# Substitutions in a minibinder directed at a bacterial four-helix bundle protein

The target was a four-helix bundle protein from bacteria.

Target sequence: MGNYLSFEETPVWKKAHALILDIYKFTSKFPKEEQFALTSQLRRAAVSIEANIAESFGRFHFPDRLNFFYHARGSLEETKSHLLLSKDLGYLNQEDFGRLRSSAEQIGMDLNRVIATTRSKKDEQ

Starting binder sequence: DEDEDEEENEEKVQALVDYIKDVIKDFPNSLRLLKVALIFLKGFMKKYPNSKLYPEMKKLKKELEKLIKELEEKQ

Predicted complex (target, then binder):
Amino acid sequence: MGNYLSFEETPVWKKAHALILDIYKFTSKFPKEEQFALTSQLRRAAVSIEANIAESFGRFHFPDRLNFFYHARGSLEETKSHLLLSKDLGYLNQEDFGRLRSSAEQIGMDLNRVIATTRSKKDEQ
Amino acid sequence: DEDEDEEENEEKVQALVDYIKDVIKDFPNSLRLLKVALIFLKGFMKKYPNSKLYPEMKKLKKELEKLIKELEEKQ
């Protein structure tokens, strides 16, 4: 209970979690042939975003925390790539792709702010 | 109407169930993520006690609790 702000209470994690659940809903409607291909890859990339954010909160040293935030940002870009492929293959219409991409961009802005803050704190050491 | 709301709720529960299965499969050593997955699962079980997926949620709860306990014992 000591530290009030756990990772699941942060805006960036909440946004990532919401995007993940949306991805699970949309990918449940993808062709069954993708179950162990695009569906699995997209879902795993998306979950990695929040998993890396959560892991950063378990790190005491700011450089370690930064590394996990960088990994989360990389997973976010991978997620964006899979979403674009899903649209180009016809599995997501343009409107749904646009909404998911917008959510991913907002997560990216939040990640960049958290990275900047964490870098600032690291420099103060 | 009620039928649309029930189908939408079942879709949300199915998405959570699938997500939790993937977390267990792909991130079995992420204690922090497993704990949050358990919290959300318990919340869904309380919010959707009449879901057709309730038995599956119960099974996943026990599986998560076992994994979490095992990981905590290794620390």

All structures and binding effects described here were computed, and only experiments could confirm them.

## Trial 1: A15V+D18T+F27L+F40W

In helix 1 of the binder, A15 grazed target L21, Y24 and K25, and D18 lay against target Y24. The binder's loop residue F27 rested on target V47 and A51, and its F40, in helix 2, on target W13 and H17.

The variant scored below the starting design, which remained the current lead. Binder V15 met target L21 and K25, T18 kept target Y24, and W40 shifted to target H17 and L21. Binder E11 also reached target K25. The smaller L27 nearly lost its partners, a possible cost, although no substitution was isolated.

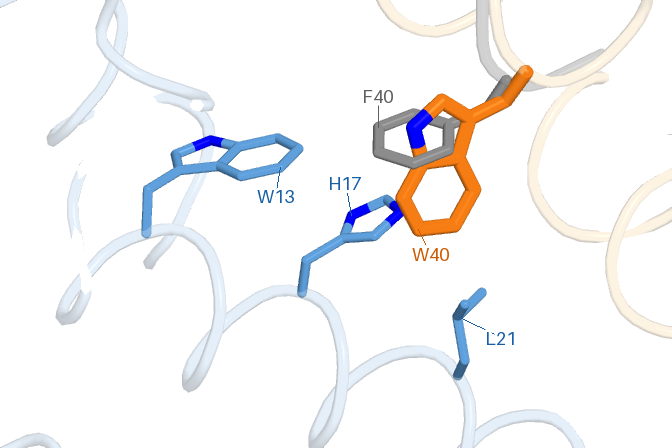
F40W beside target W13, H17 and L21, with the old side chain gray, the new one orange and target residues blue. In every panel, a dashed line is a polar contact in that particular model; only those that persist from model to model count as bonds in the text.

## Trial 2: V36A

V36, in binder helix 2, contacted target F7, E8 and W13.

The calculation favored alanine, and the variant became the current lead. Binder A36 kept target F7 and W13 but no longer reached E8. A methyl group may fit against these aromatic rings more easily than branched valine, and alanine also suits a helix better.

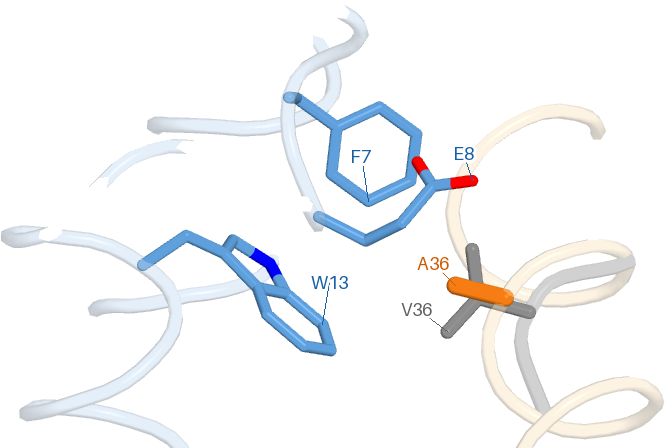
V36A with target F7, E8 and W13.

## Trial 3: A15I

In the current lead, binder A15 lay against target Y24 and K25.

Isoleucine was predicted to strengthen binding and was carried forward. Binder I15 contacted only target K25. Its larger nonpolar surface may cover the lysine's hydrocarbon stem better, though the contacts alone did not explain the gain.

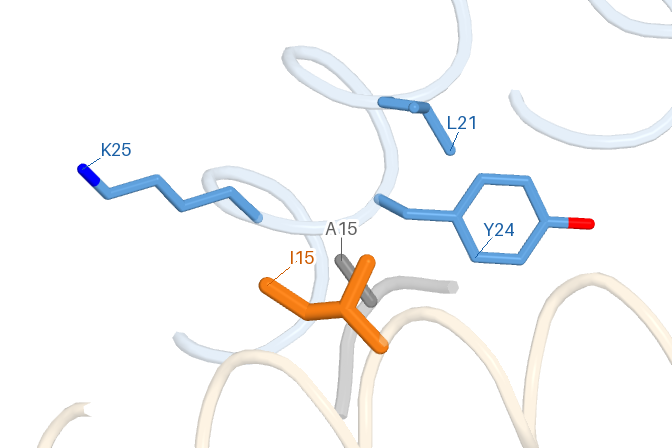
A15I with target L21, Y24 and K25.

## Trial 4: D22I+F27T+R32M+L33F

Binder D22, in helix 1, leaned on target Y24 and hydrogen-bonded to it, while F27 covered target V47, S48 and A51. In binder helix 2, R32 lay across target F7, A54, F57 and G58, and L33 met target E50 and A51.

This set scored far below the current lead, and no reliable binding arrangement emerged. Removing a hydrogen-bonding group and an aromatic ring together may have contributed, but the individual effects could not be separated.

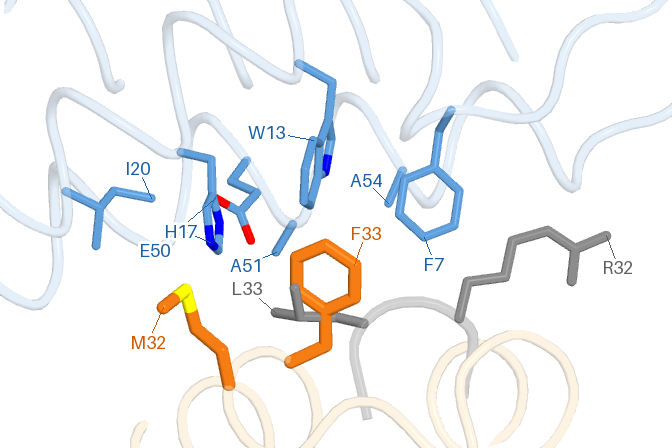
L33F and R32M with target F7, W13, H17, I20, E50, A51 and A54.

## Trial 5: R32Q

Only binder R32, which spanned target F7, A54, F57 and G58, was replaced.

The substitution was computed to be strongly unfavorable, leaving the binder's placement uncertain. Arginine's long stem probably covered this nonpolar patch in a way that the shorter glutamine, with its polar amide, could not.

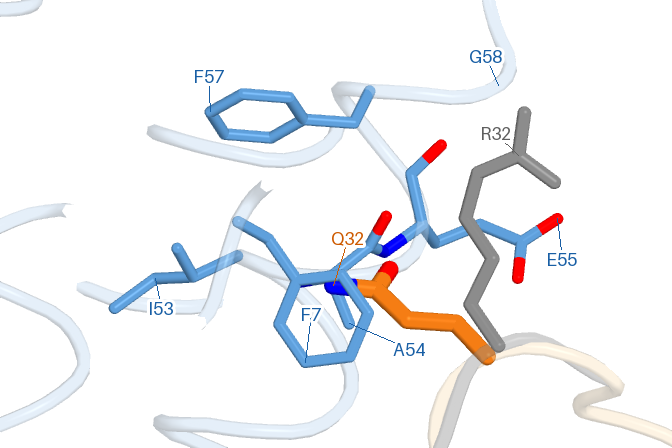
R32Q, laid onto the earlier design's pose, with target F7, I53, A54, E55, F57 and G58.

## Trial 6: I15E+D18M+R32F+L33E

Binder I15 and D18 contacted target K25 and Y24, respectively. Binder R32 occupied the patch around target F7, and L33 adjoined target E50 and A51.

The calculation strongly disfavored the combination and gave no dependable model of the complex. A glutamate at binder position 33 might be repelled by target E50, although any of the substitutions could have contributed.

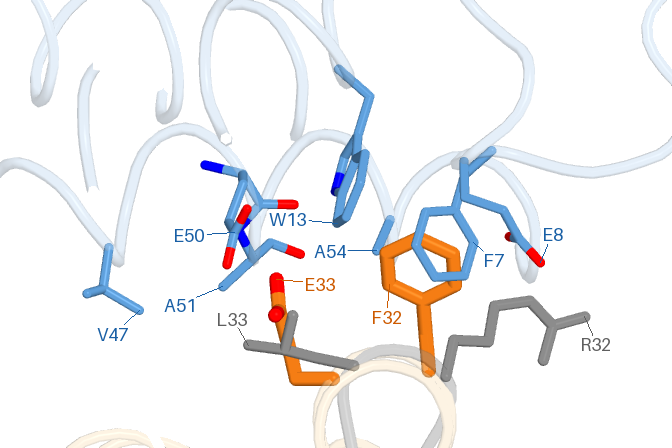
R32F and L33E, laid onto the earlier design's pose, with target F7, E8, W13, V47, E50, A51 and A54.

## Trial 7: D22H+K25R+S30N+F40S

Binder D22 hydrogen-bonded to target Y24, and binder K25 had no consistent partner. The loop residue S30 brushed target E55, while binder F40 rested on target W13 and H17.

Predicted binding weakened greatly. Yet binder H22 kept the hydrogen bond and reached target R43, N30 bonded to the backbone of target A51, and R25 grazed target S40. Binder S40 retained only a faint contact with target H17. Lost nonpolar surface there, or the lost negative charge at position 22, may have outweighed the additions.

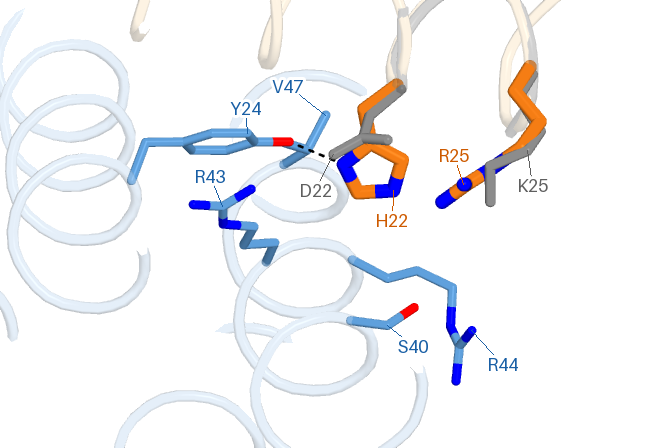
D22H and K25R with target Y24, S40, R43, R44 and V47.

## Trial 8: Y19A+D26S+F27Y+L33I

In binder helix 1, Y19 nestled among target H17, I20, L21, Y24 and V47 and hydrogen-bonded to target E50, while D26 formed a salt bridge with target R44. Binder F27 and L33 together covered target V47, S48, E50 and A51.

The variant scored far below the current lead and could not be placed reliably on the target. Removing the extensively engaged tyrosine ring was a plausible cause, but the salt-bridging aspartate was removed with it.

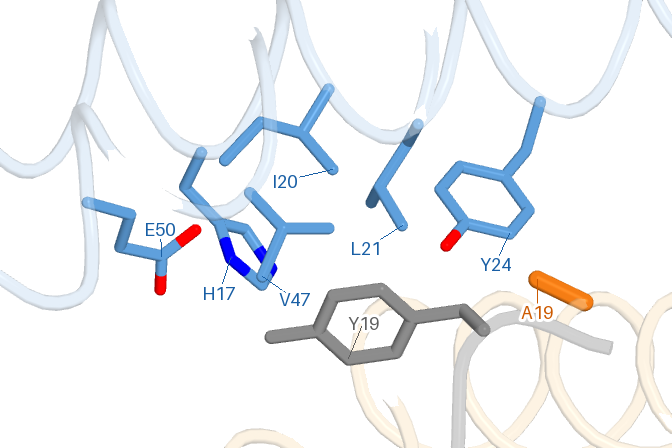
Y19A with target H17, I20, L21, Y24, V47 and E50.

## Trial 9: E6K+Y19F+R32F+F40I

Binder E6 made no lasting target contact, and Y19 supplied the hydrogen bond to target E50. Binder R32 lay on the patch around target F7, and F40 on target W13 and H17.

These substitutions were computed to be highly unfavorable, and the binder adopted a different pose. Its F19 kept most of the tyrosine's neighbors but lacked the hydroxyl to bond to target E50. Binder F32 moved to target A51 and N52, I40 met target F7, W13 and E50, and K6 stayed unengaged. The changes at 19 and 32 may have removed contacts that set the orientation.

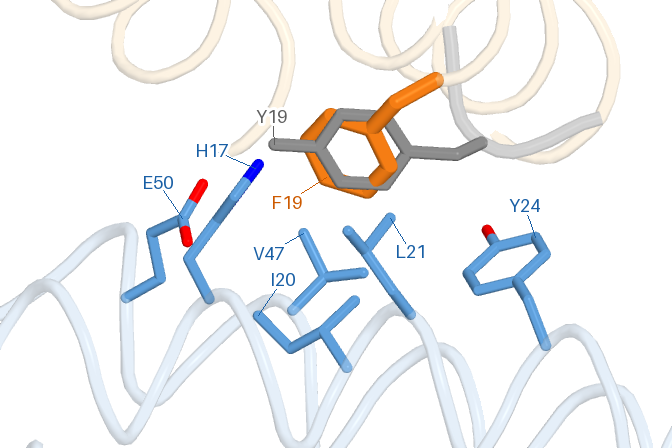
Y19F with target H17, I20, L21, Y24, V47 and E50.

## Trial 10: F40I

Binder F40, which lay against target W13 and H17, was changed alone.

The variant scored about level with the current lead and was not retained. Binder I40 only skimmed target H17, suggesting that the aromatic contacts had contributed little.

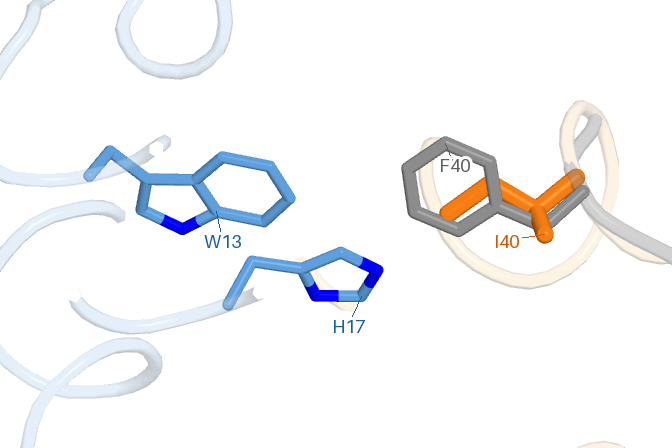
F40I with target W13 and H17.

## Trial 11: S30R+F40I+E56K+M57Q

Binder S30 lightly touched target E55, and F40 contacted target W13 and H17. E56 and M57, in binder helix 3, had no regular target partners.

The combination was computed to be favorable and became the current lead. Binder R30 hydrogen-bonded to target N52 and the backbone of target A51. Binder I40 grazed target W13 and H17, while K56 and Q57 remained unengaged. Since F40I alone had been neutral, the arginine's reach and hydrogen-bond donors offered the likeliest explanation, although S30R was not isolated.

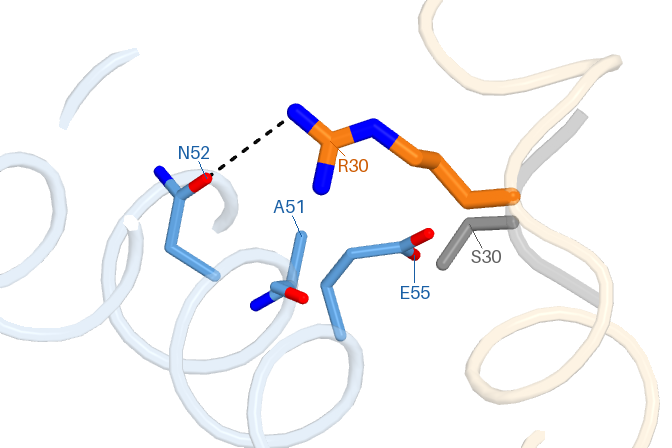
S30R with target A51, N52 and E55.

## Trial 12: D18L+D26G+L33I+A36G

Binder D18 contacted target Y24, and D26 paired with target R44. Binder L33 met target E50 and A51, and A36 met target F7.

The set was predicted to weaken binding sharply. Binder L18 kept its partner, but G26 lost the salt bridge, I33 held only target A51, and G36 scarcely reached target F7. Binder R30 traded its hydrogen bonds for a salt bridge with target E55, F27 lost target S48, and I40 settled against target W13. Besides removing contacts, the glycines may have destabilized both helices.

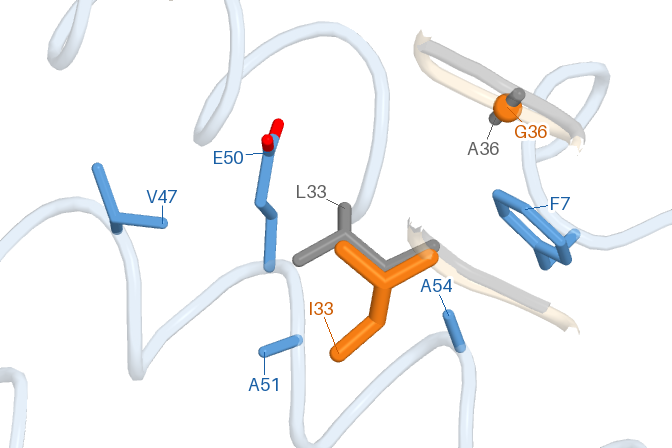
L33I and A36G with target F7, V47, E50, A51 and A54.

## Trial 13: K47E

K47, in binder helix 2, had no persistent contact with the target.

The charge reversal was computed to be roughly neutral and was not adopted. Binder E47 was equally unengaged, which probably explained the tolerance.

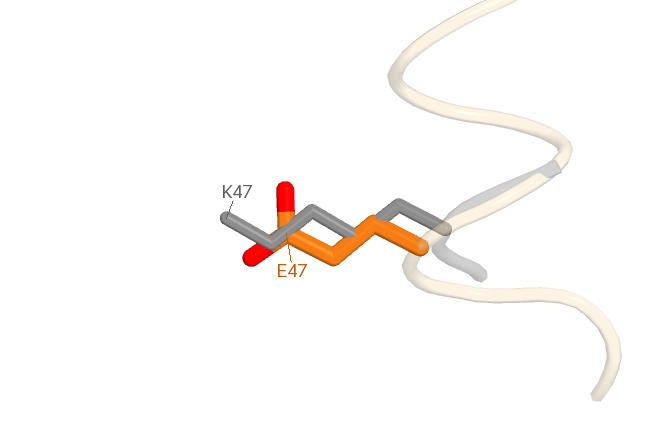
K47E, with no target residue close enough to be drawn.

## Trial 14: K25R

K25, in binder helix 1, lacked a stable target partner.

The calculation showed no clear preference, so the current lead stood. Arginine preserved the charge and formed no lasting contact, suggesting that it had not driven the loss in trial 7.

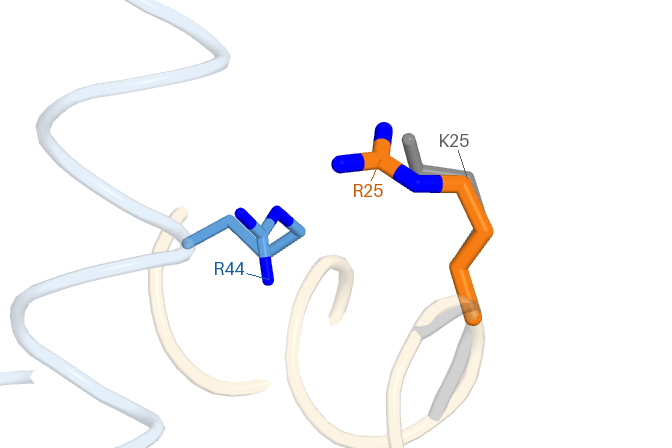
K25R with target R44.

## Trial 15: D22F

Binder D22 lay against target Y24 and accepted a hydrogen bond from it.

Phenylalanine scored far below aspartate. Binder F22 touched target Y24, R43 and R44 but could not form that bond. A small acid probably suited this tyrosine and its arginine neighbors better, consistent with the losses in the variants carrying D22I and D22H.

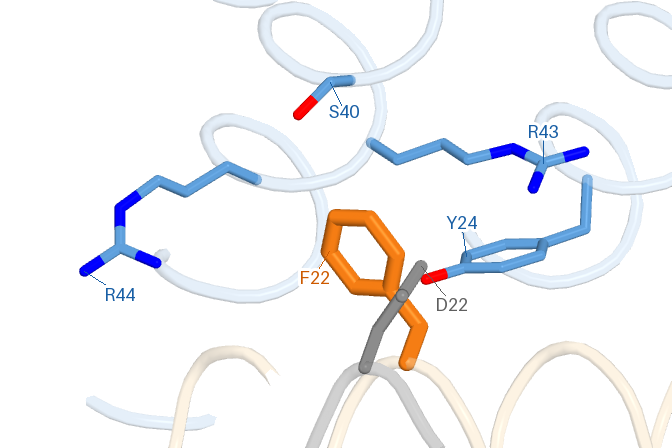
D22F with target Y24, S40, R43 and R44.

## Trial 16: V23T+F27L+L33V+I40F

Binder V23, in helix 1, grazed target V47, and F27 covered target V47, S48 and A51. Binder L33 contacted target E50 and A51, while I40 brushed target W13 and H17.

This variant was strongly disfavored by the calculation. Binder T23 lost contact, L27 only skimmed target V47, and V33 kept just target A51. Binder F40 met target H17 and L21, but R30 lost its hydrogen bonds. Smaller side chains at 27 and 33 may have left the loop poorly seated.

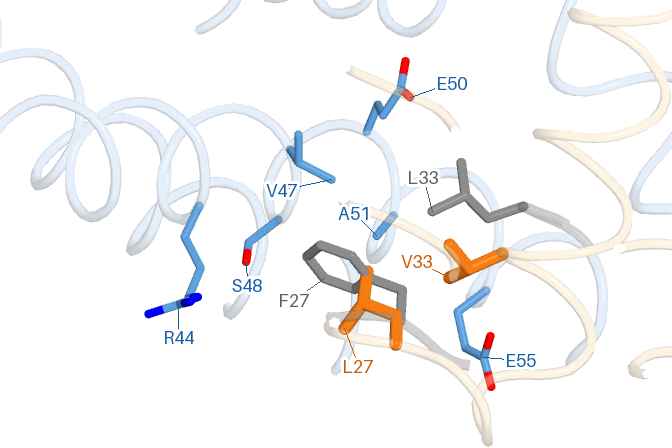
F27L and L33V with target R44, V47, S48, E50, A51 and E55.

## Trial 17: K21E+R32M+F44Y+N50D

Binder R32 contacted target F7, A54 and G58. Binder K21 in helix 1, F44 in helix 2 and N50 in a loop made no consistent target contacts.

Predicted binding was essentially unchanged, and the set was not carried forward. Binder M32 kept target F7 and A54, Y44 grazed target L21, and E21 and D50 stayed unengaged. Binder A36 gained target W13, and I40 sat more firmly on target W13 and H17. In this background, methionine's flexible nonpolar chain apparently stood in for the arginine stem, though the other substitutions may have compensated.

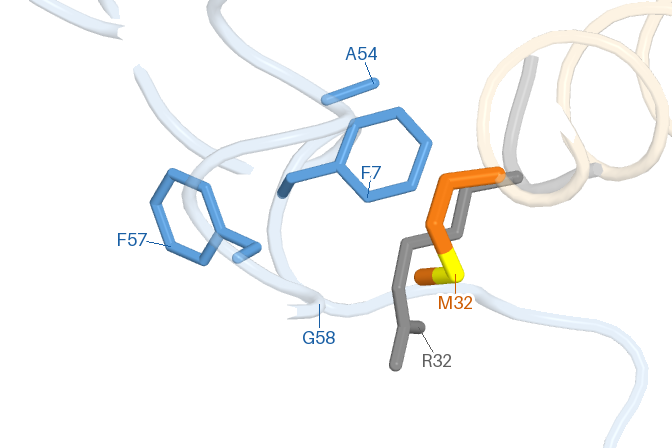
R32M with target F7, A54, F57 and G58.

## Final design and interface preferences

The best design came from trial 11 and carried A15I+S30R+V36A+F40I+E56K+M57Q. It scored far above the starting design, with a confidently predicted interface.

Final binder sequence: DEDEDEEENEEKVQILVDYIKDVIKDFPNRLRLLKAALIILKGFMKKYPNSKLYPKQKKLKKELEKLIKELEEKQ

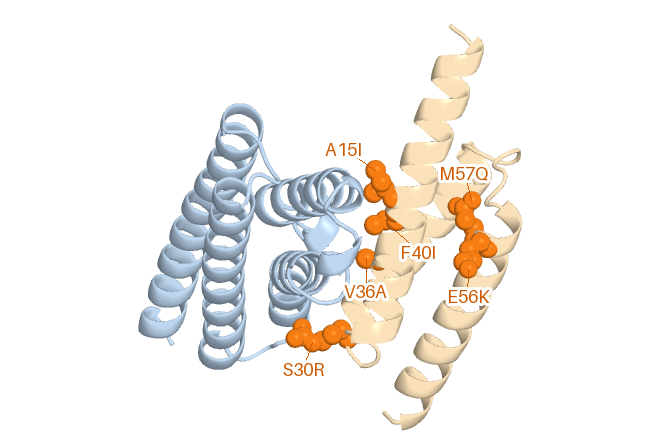
The final complex, with the target pale blue, the binder pale orange and side chains that differ from the start as orange spheres.

Along binder helix 1, the predictions favored isoleucine at 15 against target K25 and a small acid at 22 bonding to target Y24, which binder D18 also touched. The best design kept Y19, filling the surface around target I20, L21 and V47 while bonding to target E50, and D26, paired with target R44. Binder F27 and L33 covered the area around target A51. Every variant replacing Y19, D26, F27 or L33 scored lower, but always alongside other substitutions.

In the loop and helix 2, the calculations favored a design with arginine at 30, bonding to target N52 and the A51 backbone. They also preferred a long, flexible side chain at 32 over target F7 and A54, and alanine at 36 beside target F7. Binder position 40 accepted phenylalanine or isoleucine, and positions 25 and 47 tolerated the changes tried singly. The predictions argued most directly against phenylalanine at 22 and glutamine at 32, and more tentatively against smaller side chains at 19, 27 and 33 or glycines in the contacting helices.